# Mutations in a minibinder against a DUF5071 domain-containing protein

The target was a DUF5071 domain-containing protein from Flavobacterium columnare.

Target sequence: MNKSNLIPKNKEDVEFIKELELQSIEKVKEVIEELLEWMQDGNWPQASLIANYLKPHLNYFEKEIINVLNTNDDMWKYWIMKSLVLNSNEMPSKKILDKISQICYNPTQDEKESEVDIVAYEILNKYTSLPRSSKSEP

Starting binder sequence: MRRLVIYVDPEDVEYVLEALERKLKLRRPGKVVRNPDVTAWYDEDENVVYVEAYSEEALSEERLERLAKFFERMVIGGEVYIEEV

All structures and binding effects described here were computed, and none was measured.

## The helix faces near target Asp73 and Met75

The first mutant changed binder Ala19 to Val in helix 1 and Arg63 to Tyr in helix 2, and was predicted to stabilize the complex greatly. Neither original residue had a lasting contact with the target. Val19 reached target Met75, a plausible nonpolar partner for its branched side chain, while Tyr63 grazed target Asp73. Elsewhere in the binder, Phe70 lost contact with that methionine and Arg73 gained a backbone-to-backbone hydrogen bond with target Lys11. Both mutations were carried forward, although their separate contributions were unknown.

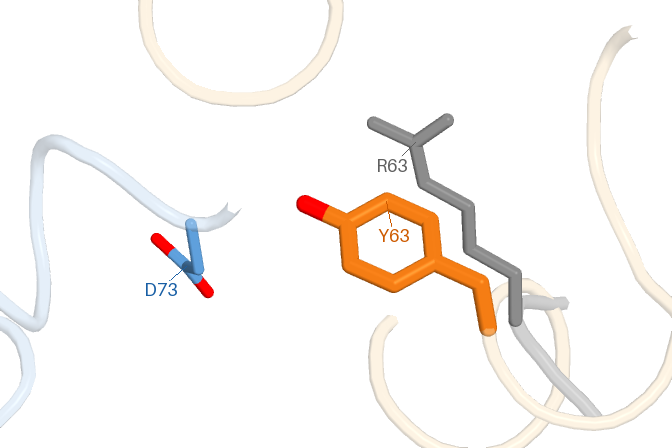
Arg63 to Tyr beside target Asp73, with the old side chain in gray, the new one in orange and target residues in blue. Throughout, dashed lines are the polar contacts of just the one model drawn; a bond that most other predictions lack is treated as absent in the text.

## The surface around target Gln40, Asp73 and Asp74

Changing Arg22 to Glu and Lys23 to Ser in helix 1, with Lys69 to Leu in helix 2, was predicted to destabilize the complex severely. No reliable binding arrangement emerged. Arg22 and Lys23 had rested against target Met75, and Lys23 had also formed a hydrogen bond with target Gln40 and a salt bridge with target Asp73. Lys69 had paired with target Glu34 and Glu37. Stripping positive charge from a face opposite acidic residues was a likely cause.

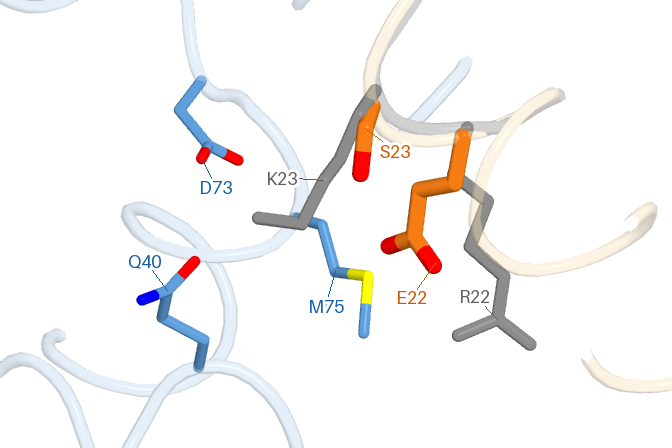
Lys23 to Ser and Arg22 to Glu, overlaid on the earlier pose, with target Gln40, Asp73 and Met75.

A mutant combining Val19 to Pro, Phe70 to Tyr and Ile76 to Ala came out far behind in the prediction, with its placement uncertain. Val19 had contacted target Met75, Phe70 target Gln40, and the loop residue Ile76 target Lys11 and Glu12. Proline can disrupt a helix, tyrosine adds a hydroxyl that needs room, and alanine offers little packing surface, so any of them could have contributed.

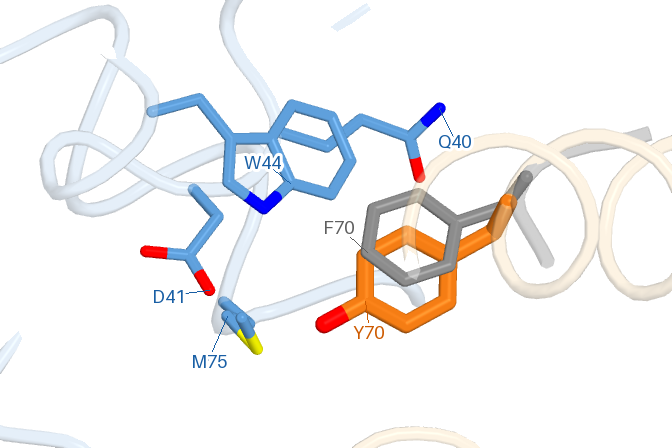
Phe70 to Tyr with target Gln40, Asp41, Trp44 and Met75.

Lys25 to Ile, in the loop after helix 1, was predicted to be highly damaging. The lysine had formed a salt bridge with target Asp74 and lain against target Asp110, whereas the mutant could not be docked with confidence. Isoleucine has no charge to offer these carboxylates, which probably accounted for the loss.

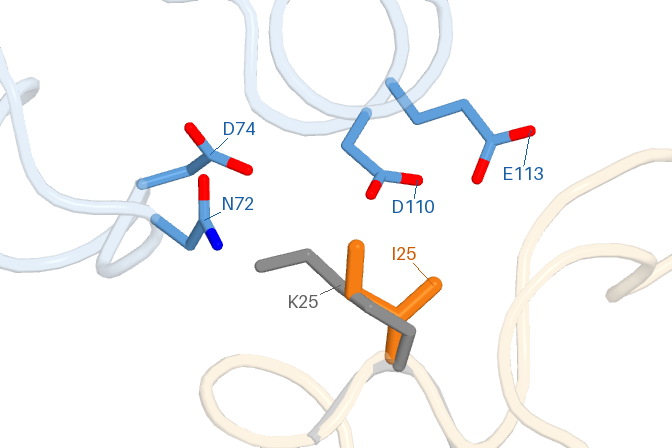
Lys25 to Ile, overlaid on the earlier pose, with target Asn72, Asp74, Asp110 and Glu113.

With Lys23 to Arg, the binder was predicted to bind much more weakly. The charge was retained, yet the model found no dependable pose. The site formed by target Gln40, Asp73 and Met75 may suit lysine's slender chain and compact amino group better than arginine's broad, flat guanidinium group.

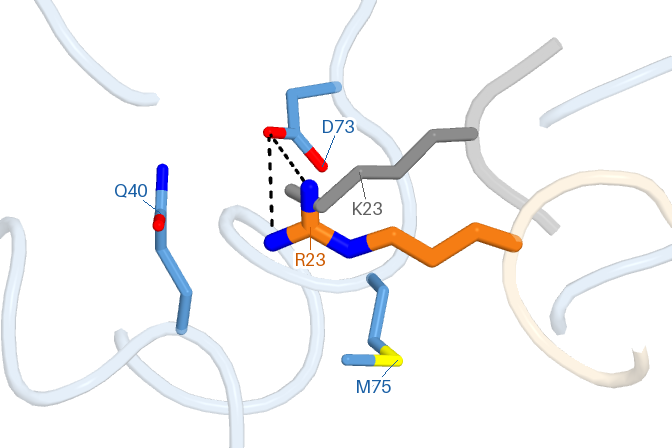
Lys23 to Arg with target Gln40, Asp73 and Met75.

Phe70 to Gln, in helix 2, was predicted to destabilize the complex strongly and left the binding mode unresolved. The phenyl ring had lain against target Gln40. A flexible, polar amide was presumably a poor substitute for that rigid nonpolar surface.

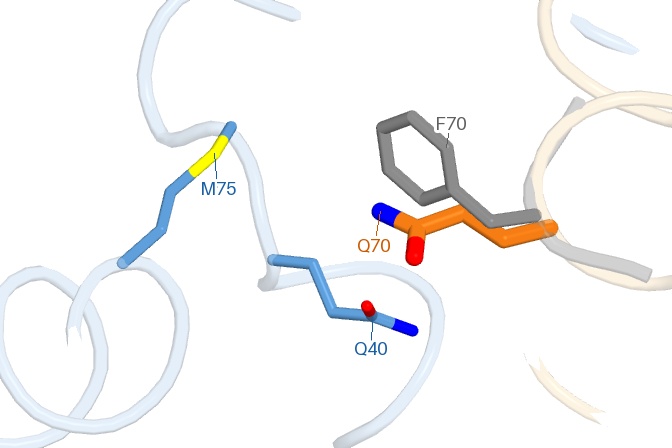
Phe70 to Gln, overlaid on the earlier pose, with target Gln40 and Met75.

Phe70 to Pro came out far behind the best design so far in the prediction, again without a trustworthy pose. Like glutamine, proline removed the ring that had met target Gln40. It also lacks a backbone NH and may have distorted helix 2.

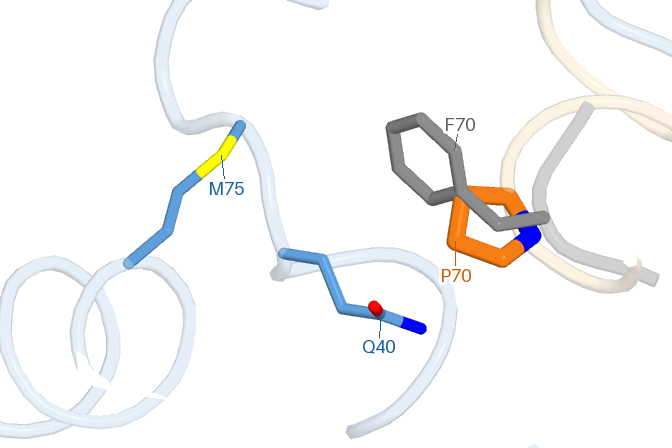
Phe70 to Pro, overlaid on the earlier pose, with target Gln40 and Met75.

The mutant carrying Lys25 to Leu was predicted to bind far more weakly, and no convincing complex was obtained. Leucine differs from isoleucine in branching but is equally unable to pair with target Asp74. Their shared outcome suggested that the missing charge mattered more than the shape of the replacement.

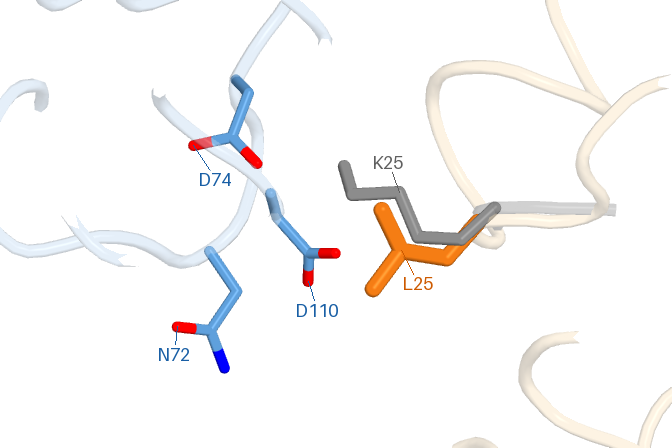
Lys25 to Leu, overlaid on the earlier pose, with target Asn72, Asp74 and Asp110.

## Helix 2 beside the contact surface

Leu64 to Lys was predicted to be advantageous and was retained. Neither side chain made a persistent contact with the target, so the contacts did not explain the gain. Added positive charge may have complemented the acidic target surface from a distance.

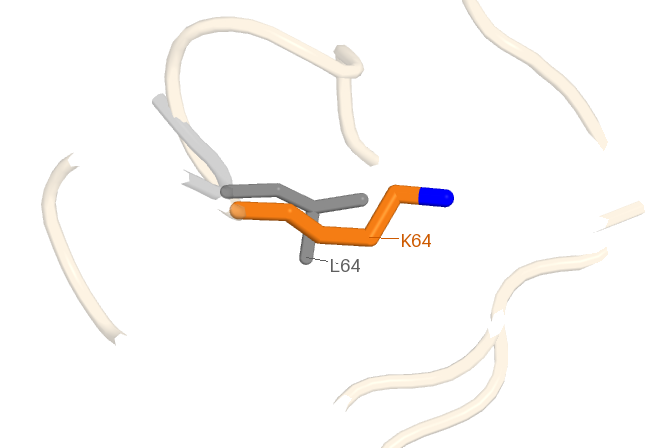
Leu64 to Lys, with no target residue close enough to be drawn.

Glu72 to Ser came out ahead in the prediction and joined the best design so far. Position 72 stayed clear of the target before and after, but nearby binder Met74 gained contact with target Lys11. The benefit was probably indirect, through a small adjustment of the helix end or the removal of a negative charge.

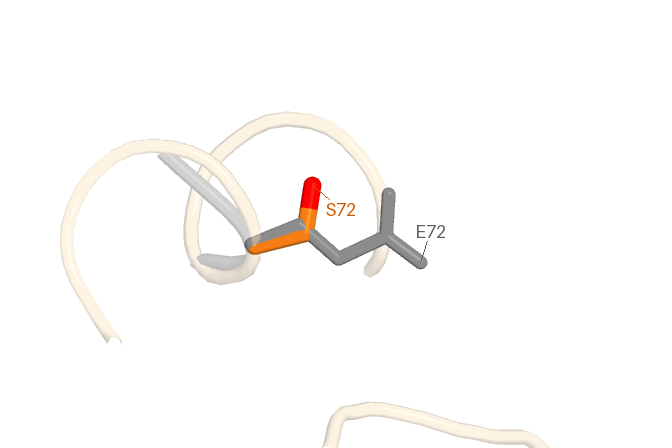
Glu72 to Ser, with no target residue near enough to appear.

## Helix 1 and the loops that follow it

Together, Tyr15 to Leu, Lys23 to Glu and Lys25 to Tyr were predicted to be severely damaging, and the binder had no well-defined position. Tyr15, in helix 1, had made both hydrogen bonds and close packing contacts with target Asp41 and Trp44. Leucine cannot supply such side-chain hydrogen bonds, and the other mutations removed the partners of target Asp73 and Asp74. The loss could not be assigned to any single change.

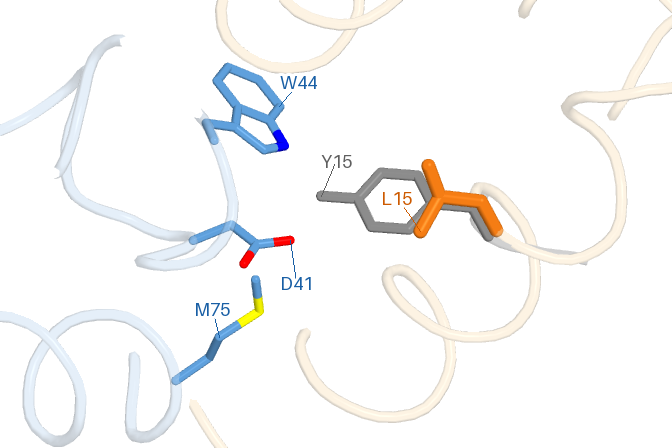
Tyr15 to Leu, overlaid on the earlier pose, with target Asp41, Trp44 and Met75.

Pairing Lys23 to Glu with Lys25 to Met was predicted to destabilize the complex greatly. No credible pose was found, even with Tyr15 intact. Glutamate would bring a like charge toward target Asp73, and methionine, though similar to lysine in shape, cannot form a salt bridge with target Asp74.

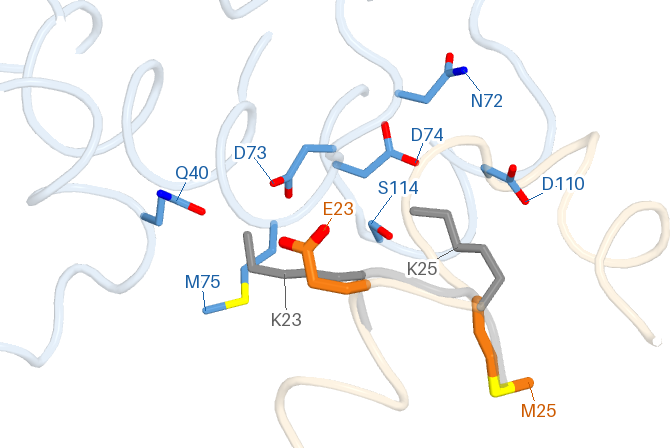
Lys23 to Glu and Lys25 to Met, overlaid on the earlier pose, with target residues including Gln40, Asp73, Asp74 and Asp110.

Lys31 to Phe was predicted to be tolerated, with essentially no change, and was not adopted. This loop position had no stable contact with the target in either form, consistent with its indifference to a very different side chain.

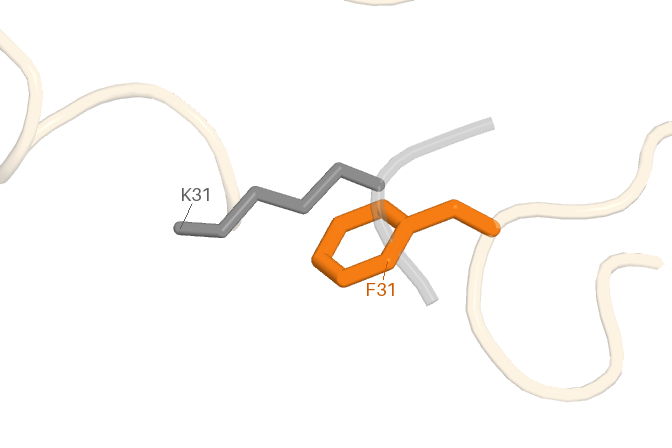
Lys31 to Phe, with no target residue within drawing range.

A mutant with Lys23 to Glu and Tyr63 to Leu was predicted to bind much more weakly and could not be placed reliably. Tyr63 had only brushed target Asp73, whereas Lys23 had been paired with it. Charge reversal was therefore the likelier cause, although this mutant did not isolate it.

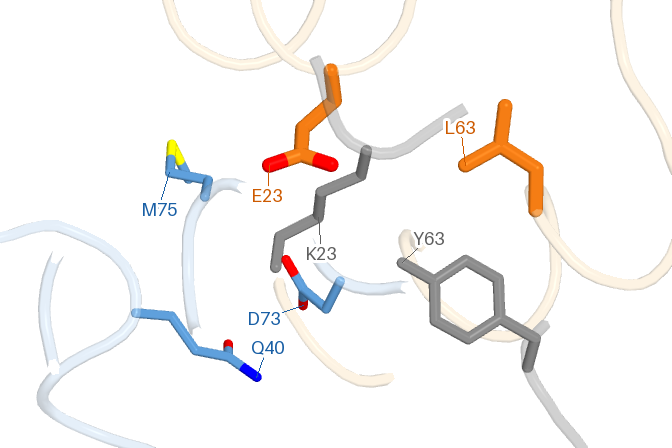
Lys23 to Glu and Tyr63 to Leu with target Gln40, Asp73 and Met75.

## The region around target Trp44 and Lys11

Tyr15 to Trp with Arg22 to Trp came out far behind in the prediction. The binder shifted on the target. Trp15 lay against target Lys11 and Trp44 but lacked the tyrosine's hydrogen bonds to target Asp41 and Trp44, while Trp22 maintained contact with target Met75. Binder Val19 and Lys23 lost that methionine, and Lys69 lost its salt bridge with target Glu34. Binder Asp12 gained a salt bridge with target Lys11 but also approached the like-charged target Glu12. The bulky rings appeared to have displaced the binder from a better fit.

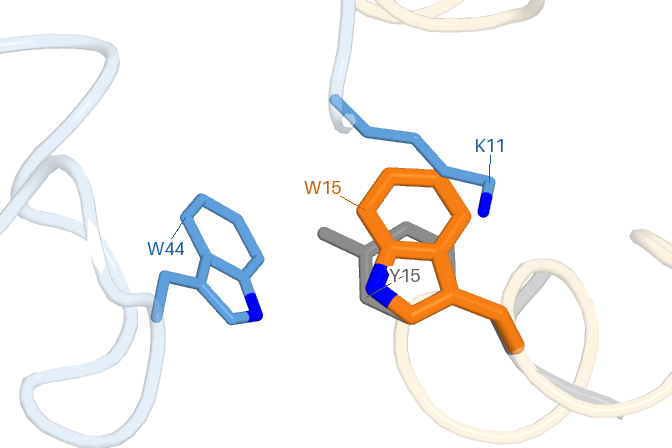
Tyr15 to Trp, with the old binder overlaid on the new pose, beside target Lys11 and Trp44.

The combination of Tyr15 to Met, Lys25 to Asp and Phe70 to Leu was predicted to be highly damaging, leaving the pose in doubt. It removed the hydrogen-bonding group at position 15, put an acid where lysine had paired with target Asp74, and eliminated the Phe70 ring, which by then contacted target Trp44 as well as Gln40. Each change was a plausible contributor.

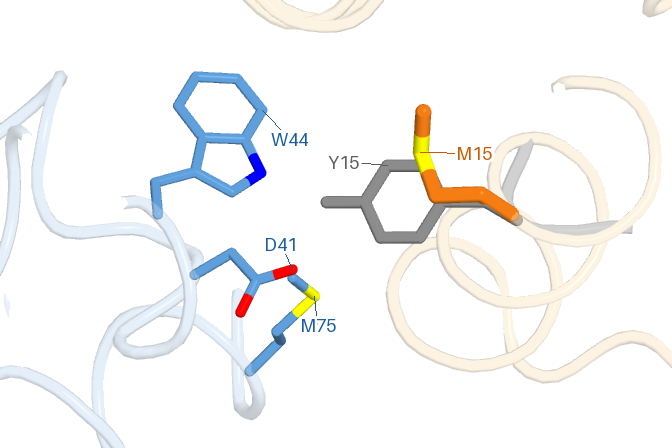
Tyr15 to Met, overlaid on the earlier pose, with target Asp41, Trp44 and Met75.

A mutant with Pro29 to Asn and Asn47 to Gly, both in strands, and Met74 to Tyr in helix 2 was predicted to bind more tightly. All three mutations were kept. Positions 29 and 47 made no sustained target contact before or after. Tyr74 met the same target residues as the methionine, Lys11 and Trp44, and its ring may have offered them a broader, more rigid surface. Effects of the strand mutations on the binder's fold could not be excluded.

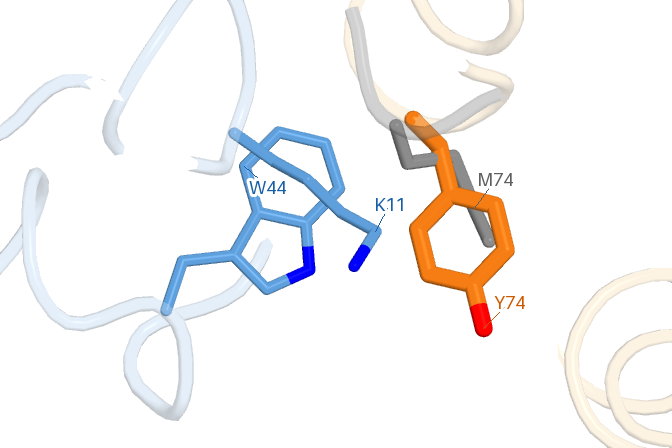
Met74 to Tyr with target Lys11 and Trp44.

## The complete interface

This last mutant was the best design overall, with a confidently modelled interface, and came out far ahead of the starting binder in the prediction. It carried Ala19 to Val, Pro29 to Asn, Asn47 to Gly, Arg63 to Tyr, Leu64 to Lys, Glu72 to Ser and Met74 to Tyr.

Final binder sequence: MRRLVIYVDPEDVEYVLEVLERKLKLRRNGKVVRNPDVTAWYDEDEGVVYVEAYSEEALSEEYKERLAKFFSRYVIGGEVYIEEV

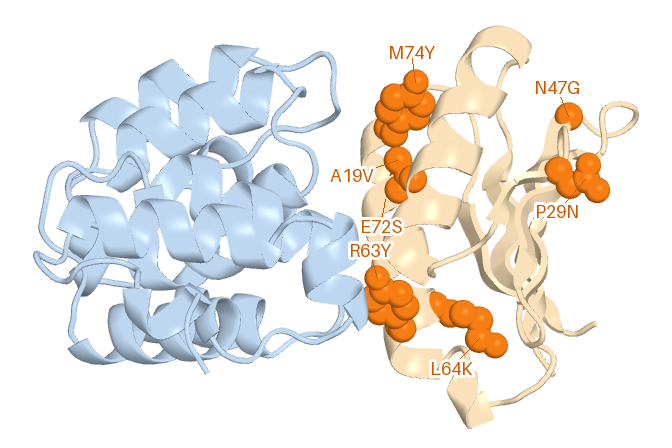
The final complex, with the target in pale blue, the binder in pale orange and side chains that differ from the start as orange spheres.

The predictions favored positive side chains opposite the target's acidic residues. The clearest cases were lysine at binder position 23, meeting target Gln40, Asp73 and Met75, and at position 25, meeting target Asp74 and Asp110. Binder Lys69 and Arg73 paired with target Glu34 and Glu37, though neither was tested alone.

Aromatic rings were favored around target Trp44: binder Phe70, which was supported by single mutations, along with Tyr74 and the hydrogen-bonding Tyr15. Binder Val19 and Arg22 covered target Met75, Tyr63 formed a hydrogen bond with target Asp73 in the final model, and Ile76 lay along the target loop from Asn10 to Glu12. Away from direct contact, Lys64 and Ser72 were each favored.

The predictions argued against arginine at binder position 23, uncharged residues at position 25, and glutamine or proline at position 70. On the weaker evidence of combined mutations, they also disfavored acids at positions 23 and 25, replacement of Tyr15, and tryptophans at both positions 15 and 22.